# Nanobody design review: DUF5666 domain-containing protein

Target, a DUF5666 domain-containing protein from unclassified Acidobacteriota: MKSTISLTITTLFFGMTLFAHHSIVGTYDYNKHVTLDGKIVQVSLRNPHSFVQVEVADANGVVQRWSMEWGSAAVLVNQGVDRNSFKIGDQVQVTGNPARSGDTRARLETIRRPSDGLSWGGKPGQTVD

Starting nanobody, numbered sequentially along the chain: QVQLVESGGGSVQPGGSLRLSCVVSGYTSNNYYTGWFRQVPGKGLEWVSGIFPLDGKTYYADSVKGRFTISQDNAKNTVYLQMNSLKPEDTAMYYCAAERLEPYRLGGLQYWGKGTQVTVSS

The predicted pose of the binder on its target:
Amino acid sequence: MKSTISLTITTLFFGMTLFAHHSIVGTYDYNKHVTLDGKIVQVSLRNPHSFVQVEVADANGVVQRWSMEWGSAAVLVNQGVDRNSFKIGDQVQVTGNPARSGDTRARLETIRRPSDGLSWGGKPGQTVD
Amino acid sequence: QVQLVESGGGSVQPGGSLRLSCVVSGYTSNNYYTGWFRQVPGKGLEWVSGIFPLDGKTYYADSVKGRFTISQDNAKNTVYLQMNSLKPEDTAMYYCAAERLEPYRLGGLQYWGKGTQVTVSS
């Protein structure tokens, strides 16, 4: 009895939980949306995924760092994004699908800079072109 | 051709109000961000306020928040800037500018008006 239970636990822990988080089930909850106003502190345009780090102050003034996962640099370049588009220090509004883990991470849906209207993205499921 | 025309500038005393208008023509769609900018002689352009076309959300520079209100009337192709509680520091040439938005293609501010002067003095 104990050996059967141990094998089942080992199989479940090794195979299902780790691989599902990294390969199949979205890290992000596509049924949830967050809207964050903050300041860009890092932009990383790379393949296969780019990132924008945004500092967001809560109601108490405590700053949290959100990591917004973006598309590949190759796709983004074709959409007109380059390293000078959104810069460190920019005030932006971002929206995205938050991580299921509850971490301060999200899949980027939209980013826009109110000071000149520069914007990227659209609603989930919408296509451009 | 897209054109933007500002109007409503003038001279007022401190604490006074003005309403600027930005009338647009030549749009082939209604998906344009509109921003108000100002320039004091010898200084660079300062962003004042902006309005996004899809969700109608408005944004303000800290220096004008609570005193200025941006709005739009799509039937008249006009964007307004209501300026209340004006201060001498608000004296500047005011410009409206527009950017055509595409969901997955970055652009930039493409169209500018010629400006309207606002002067706040005793």

All structures and outcomes here are computed predictions, not laboratory measurements.

## Tyr59Lys

Tyr59Lys, in the binder's CDR2, is predicted to be strongly deleterious. The tyrosine hydrogen-bonds to target Gln93 and Arg112 and rests against Pro114, whereas the lysine candidate cannot be placed reliably. Trading the ring for a positive charge near Arg112 is a plausible cause. The starting design remains the parent.

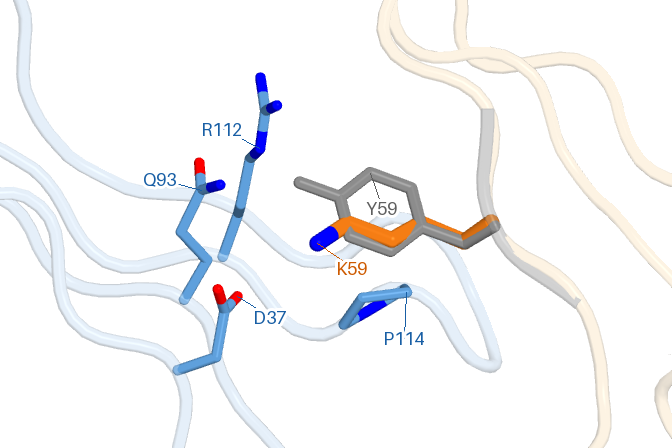
Tyr59Lys overlaid on the parent's pose, with the old side chain gray, the new one orange, and target Asp37, Gln93, Arg112 and Pro114 blue. In every panel, a dashed line is a polar contact in that particular model; the description keeps to bonds found in a majority of the models.

## Glu99Gly

Glu99Gly, in CDR3, gives a predicted gain and becomes the parent. The glutamate only grazes target Asp116, Gly117 and Leu118, and glycine makes no lasting contact, so the benefit may come from removing an acid near Asp116. The binder also shifts: its Asp55 exchanges a salt bridge with target Arg112 for a hydrogen bond to Gln93, and its Tyr59 gains one to target Asp37.

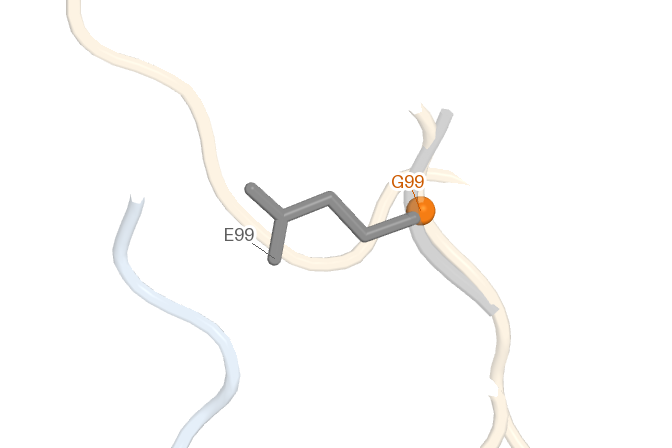
Glu99Gly, with the old binder overlaid on the new pose and no target residue near enough to draw.

## Phe52Tyr and Lys57Tyr

The CDR2 pair Phe52Tyr and Lys57Tyr is predicted to be beneficial and is carried forward. The ring at 52 stays against target Arg112 but leaves Gln93. Position 57 gives up a salt bridge with target Asp37 to lie on Thr35 and Gln93, polar residues that a tyrosine can comfortably cover. The pose moves again, restoring the bridge from binder Asp55 to target Arg112. Neither substitution can be credited alone.

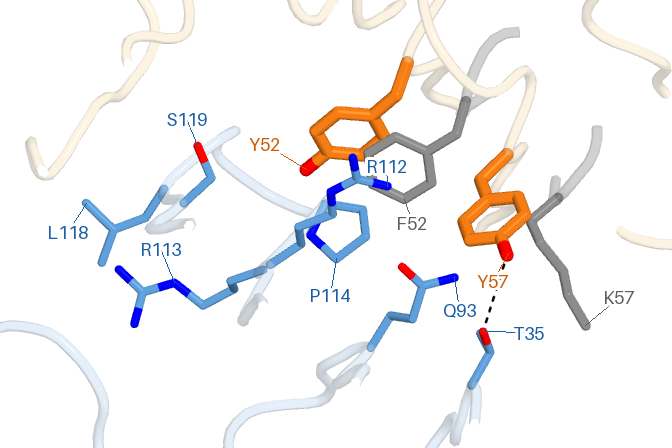
Phe52Tyr and Lys57Tyr with target Thr35, Gln93, Arg112 and Pro114.

## Arg105Lys and Gly108Ser

Arg105Lys with Gly108Ser, both in CDR3, is predicted to be neutral. Before and after, position 105 only skims target Gln79, Ser119 and Trp120, and position 108 does the same at Gly117 and Leu118. Such mild changes at marginal contacts apparently matter little, and the parent stays.

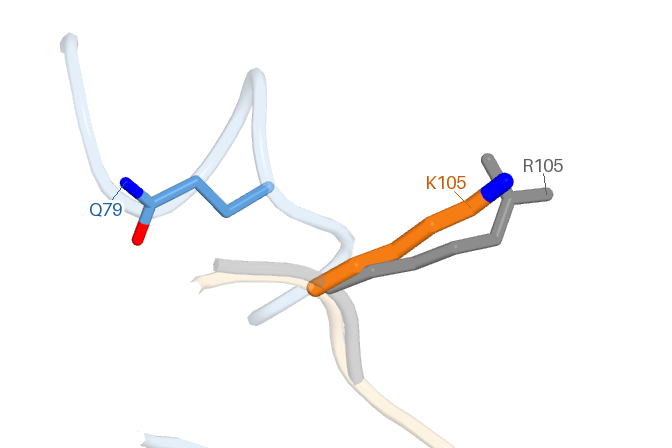
Arg105Lys beside target Gln79.

## Tyr52Gln

A large predicted loss follows from Tyr52Gln alone. The parent's ring lies against target Arg112, while the glutamine candidate has no dependable binding mode. Since both phenylalanine and tyrosine support a pose, the missing feature is probably the aromatic face, a good partner for arginine. Tyr52 is kept.

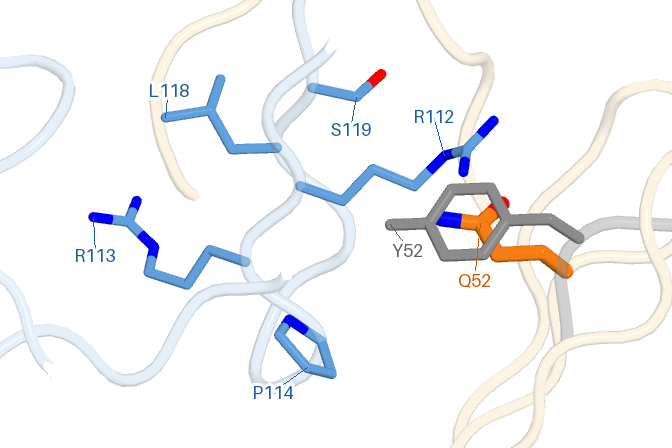
Tyr52Gln near target Arg112, Arg113 and Pro114.

## Gly99Asn, Leu109Ile and Gln110Glu

Together, the CDR3 substitutions Gly99Asn, Leu109Ile and Gln110Glu are predicted to strengthen binding, and all enter the parent. Asn99 adds a hydrogen bond to the backbone of target Gly117 without the original glutamate's charge. Ile109 meets target Asp116 as leucine does, and neither residue at 110 holds a contact. The new bond is the likeliest explanation, though no candidate isolates it.

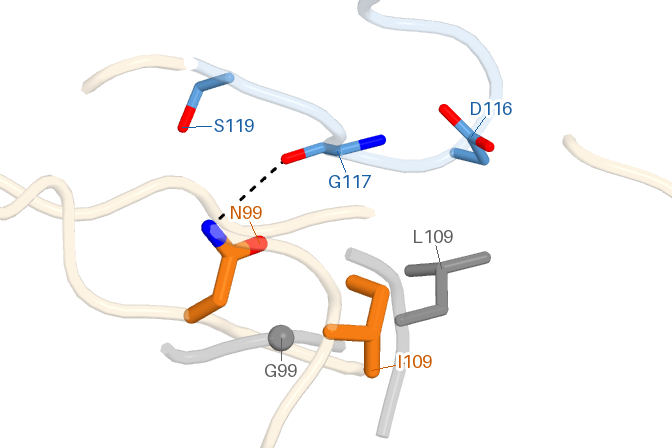
Gly99Asn and Leu109Ile with target Asp116, Gly117 and Ser119.

## Asn31Met, Pro103Met and Arg105Asn

Combining Asn31Met in CDR1 with Pro103Met and Arg105Asn in CDR3 is predicted to weaken binding sharply. Position 31 loses its faint contact with target Arg112 and Lys123. Positions 103 and 105, previously peripheral, form backbone hydrogen bonds, the former with target Gly121 and Gly122 and the latter with Ser119.

However, the pose shifts, and binder Leu106 and Gly107 lose their backbone bonds to target Gln79 and Ser119, respectively. The new pairing seems a poor replacement for the old, and the parent stands.

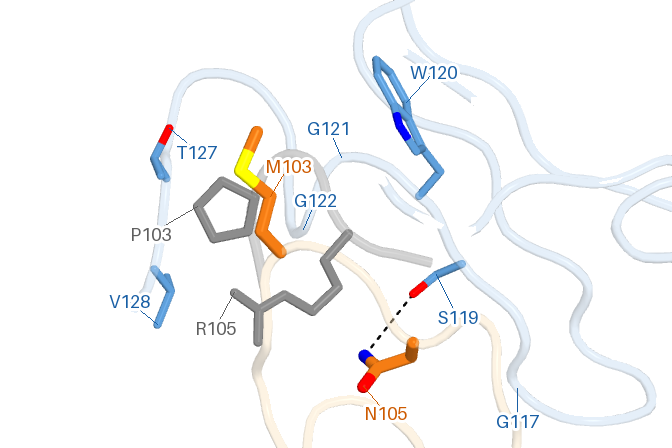
Pro103Met and Arg105Asn along target Ser119, Trp120, Gly121 and Gly122.

## Arg105Tyr and Leu106Tyr

Arg105Tyr with Leu106Tyr brings a large predicted loss and is dropped. In the parent, Arg105 is marginal, but Leu106 nestles among target Gly80, Val81, Phe86 and Leu118. Tyrosine may be too large and polar for that hydrophobic patch, although the candidate yields no trustworthy structure in which to check this.

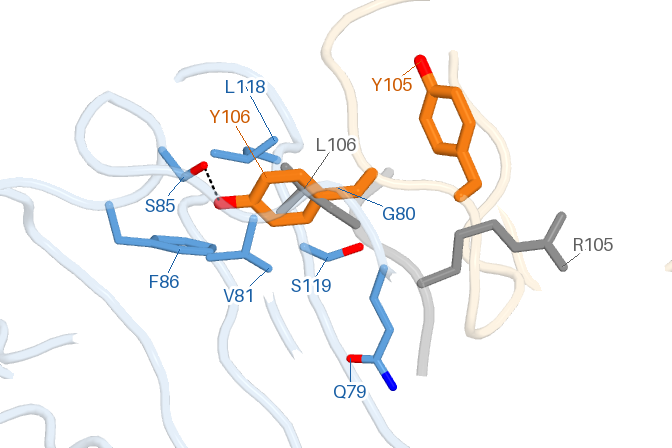
Arg105Tyr and Leu106Tyr with target Gln79, Val81, Phe86 and Leu118.

## Leu54Phe, Gly56Asp and Leu101His

The candidate with Leu54Phe and Gly56Asp in CDR2 and Leu101His in CDR3 is predicted to be strongly deleterious and is set aside. Phe54 newly reaches target Lys123, His101 turns a light touch on Ser119 into a hydrogen bond, and position 56 stays unengaged. Binder Tyr52 and Tyr104 gain contacts, while Tyr57 and Tyr59 lose their packing against target Thr35 and Asp37. Those losses may matter, but the contacts do not clearly explain so large a drop.

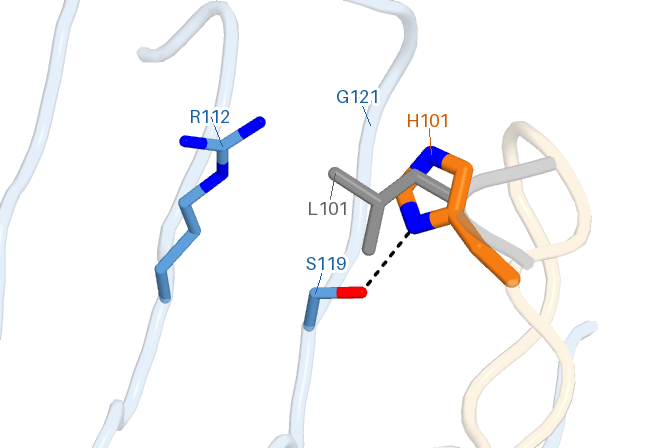
Leu101His with target Arg112, Ser119 and Gly121.

## Tyr57Lys, Tyr59Arg and Glu102Asp

Tyr57Lys, Tyr59Arg and Glu102Asp are together predicted to weaken binding greatly, leaving the parent unchanged. No reliable complex emerges. The parent's tyrosines cover target Thr35, Asp37, Gln93 and Pro114, whereas its Glu102 merely brushes Gly121. Earlier parents accommodate Lys57, so suspicion falls on Arg59, which echoes the lysine tried there.

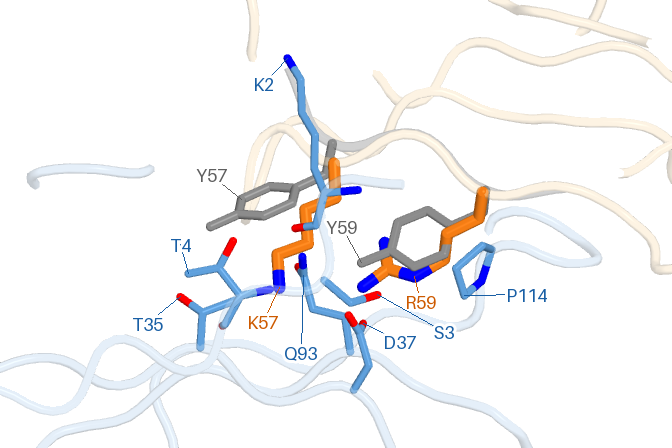
Tyr57Lys and Tyr59Arg overlaid on the parent's pose, near target Thr35, Asp37, Gln93 and Pro114.

## Tyr104Ile and Ile109Leu

Pairing Tyr104Ile with the reversion Ile109Leu produces a large predicted loss, so neither is kept. Ile104 retains contact with target Gln79 and adds Trp120, but lacks the tyrosine's backbone hydrogen bond to Gly121. Binder Leu106 also loses its backbone bond to target Gln79. Position 109 still meets target Asp116, which suggests that the branched side chain at 104 disturbs the loop.

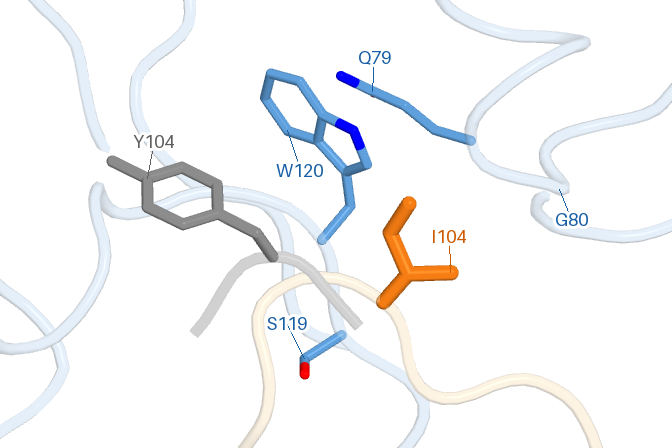
Tyr104Ile, with the old binder overlaid on the new pose, near target Gln79, Gly80, Ser119 and Trp120.

## Tyr52Trp and Leu54Tyr

Tyr52Trp plus Leu54Tyr is predicted to be highly deleterious and is not adopted. Trp52 keeps target Arg112 and adds Gly117, while Tyr54 newly reaches Lys123. Meanwhile, binder Tyr57 leaves target Thr35, and Tyr59 loses both its hydrogen bond and its packing with target Asp37. The added bulk may pull CDR2 away from that strand.

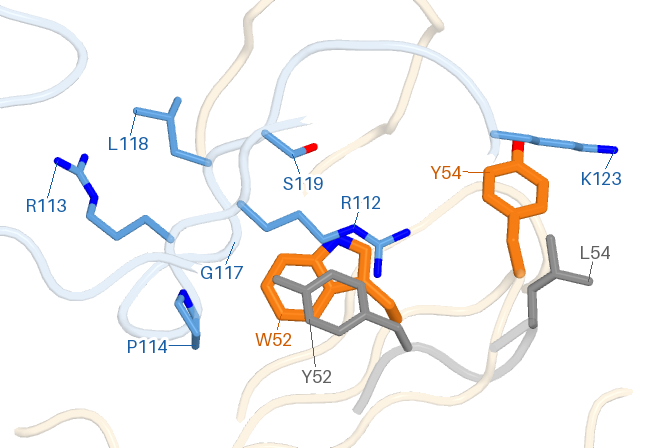
Tyr52Trp and Leu54Tyr with target Arg112, Gly117 and Lys123.

## Asn99Gly and Tyr104Phe

For Asn99Gly with Tyr104Phe, the predicted loss is large, and the parent is retained. Glycine cannot make the asparagine's side-chain bond to target Gly117, and phenylalanine removes the hydroxyl from a ring that rests on target Gln79. The candidate's placement is uncertain. Gly99 is tolerated in earlier parents, hinting that the hydroxyl matters, but the effects cannot be separated.

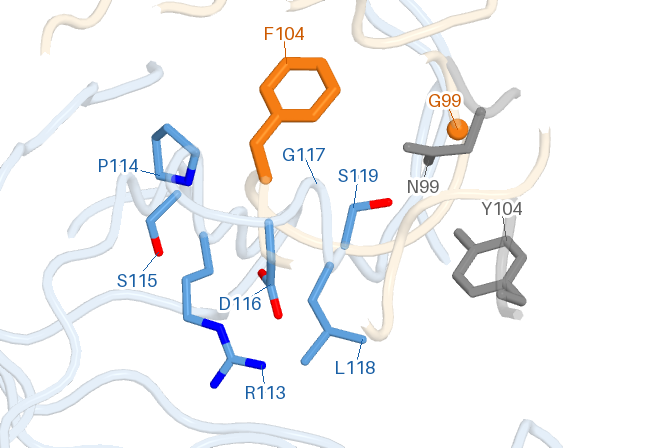
Asn99Gly and Tyr104Phe overlaid on the parent's pose, with target Arg113 through Ser119.

## Tyr59Met, Pro103Glu and Gly107Tyr

Tyr59Met, Pro103Glu and Gly107Tyr in combination are predicted to weaken binding severely and are discarded. Met59 touches target Gln91 and Pro114 but lacks the tyrosine's hydrogen bonds to Asp37 and Gln93. Glu103 settles against target Gly122, and Tyr107 preserves the backbone bond to Ser119. The missing hydroxyl at 59 is a reasonable suspect, despite new hydrogen bonds from binder Tyr52 and Tyr57. The latter also loses its contact with target Thr35.

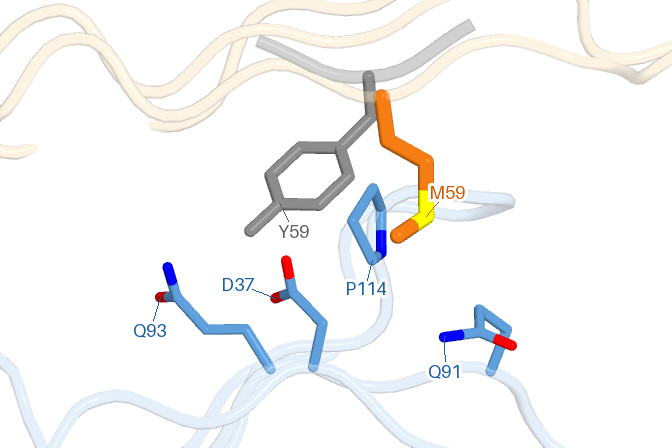
Tyr59Met with target Asp37, Gln91, Gln93 and Pro114.

## Gly56Tyr, Tyr104Lys and Ile109Tyr

A large predicted loss rules out the combination of Gly56Tyr, Tyr104Lys and Ile109Tyr. In the parent, Gly56 has no regular partner, Tyr104 engages target Gln79 and Gly121, and Ile109 sits against target Asp116. The candidate finds no convincing orientation, so the cause is unclear, though the result matches the other candidates that replace Tyr104.

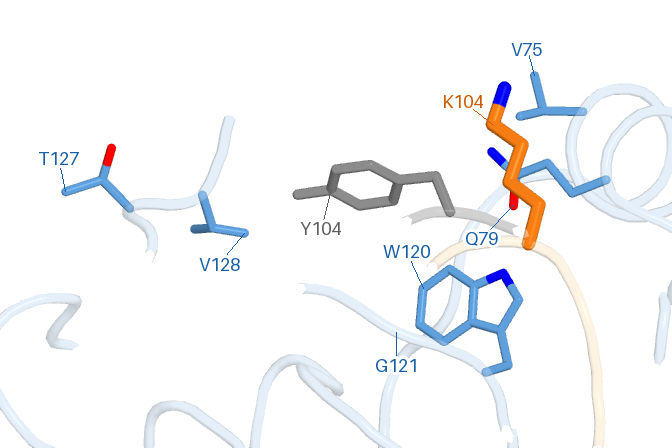
Tyr104Lys overlaid on the parent's pose, near target Gln79, Trp120 and Gly121.

## Pro53Val and Pro103Tyr

Pro53Val in CDR2 with Pro103Tyr in CDR3 is predicted to be beneficial, and this candidate becomes the parent. Where Pro103 hardly reaches target Gly121 and Gly122, the tyrosine lies against Gly122 and Lys123. A flat ring suits exposed glycine backbone and the aliphatic stretch of a lysine. Position 53 stays off the target, but neighbouring Tyr52 gains contact with target Pro114, so either substitution may contribute.

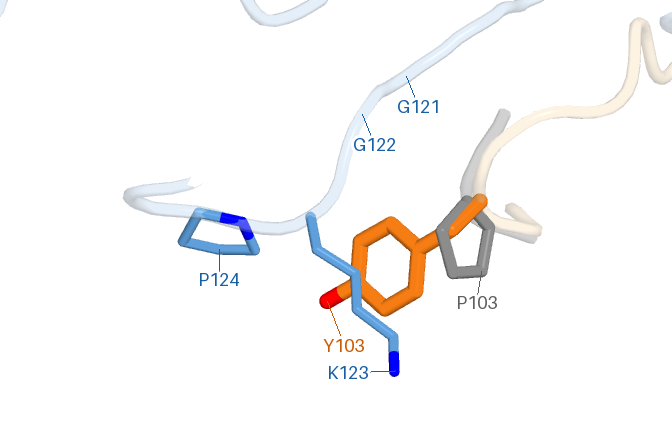
Pro103Tyr with target Gly121, Gly122, Lys123 and Pro124.

## Tyr52Leu and Leu101Trp

Tyr52Leu with Leu101Trp is predicted to be strongly deleterious, and the parent holds. Tyr52 rests on target Arg112 and Pro114, while Leu101 lightly touches Arg112 and Ser119. The candidate cannot be positioned with confidence. Losing the ring at 52 fits the glutamine result, although crowding by Trp101 is also possible.

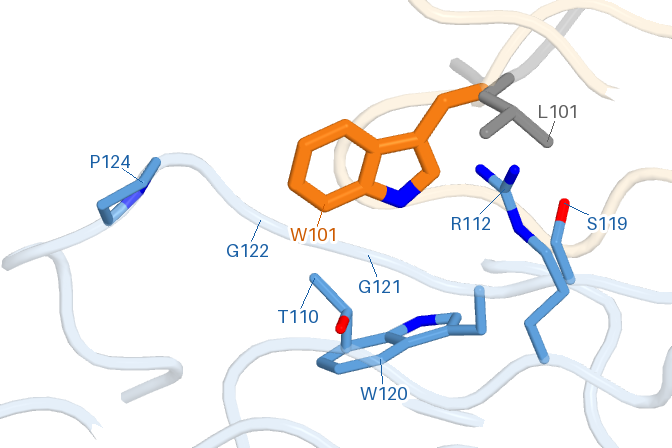
Leu101Trp near target Arg112, Ser119, Trp120 and Gly121.

## The final design

The best design overall is the Pro53Val and Pro103Tyr candidate: QVQLVESGGGSVQPGGSLRLSCVVSGYTSNNYYTGWFRQVPGKGLEWVSGIYVLDGYTYYADSVKGRFTISQDNAKNTVYLQMNSLKPEDTAMYYCAANRLEYYRLGGIEYWGKGTQVTVSS

Relative to the start, it carries Phe52Tyr, Pro53Val, Lys57Tyr, Glu99Asn, Pro103Tyr, Leu109Ile and Gln110Glu. The combined predicted gain is large, and the interface is modelled with confidence.

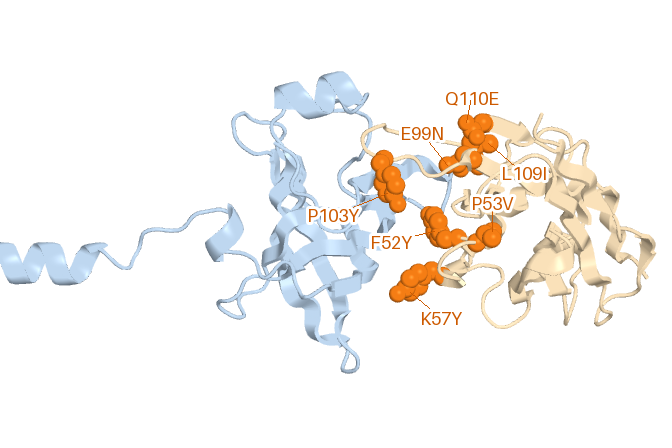
The final complex, with the target pale blue, the binder pale orange, and side chains that differ from the start as orange spheres.

## What this target wants from a binder

In CDR2, the predictions favor Tyr59 for hydrogen bonds to target Asp37 and Gln93, a six-membered aromatic ring at 52 against Arg112 and Pro114, and Tyr57 over Thr35. Binder Asp55 pairs with target Arg112, and binder Tyr33 and Trp47 hydrogen-bond to the Pro114 backbone, though these positions are never varied.

In CDR3, they favor an uncharged residue at 99, with asparagine reaching target Gly117, and tyrosines at 103 and 104 along target Gly122 and Lys123. In the final model, Tyr104 also hydrogen-bonds to target Gln126 and the Lys123 backbone. Leu106 fills the hydrophobic patch at target Val81, Phe86 and Leu118. The backbones of binder 104, 106 and 107 pair with target Gly121, Gln79 and Ser119, respectively.

The predictions disfavor a positive charge at 59, a nonaromatic residue at 52 and glutamate at 99, each supported by a single substitution. Combined substitutions also caution against replacing Tyr104 or Leu106 and against adding bulk at 54. New contacts bring no predicted benefit in candidates that break the CDR3 backbone pairing or lift Tyr57 off target Thr35.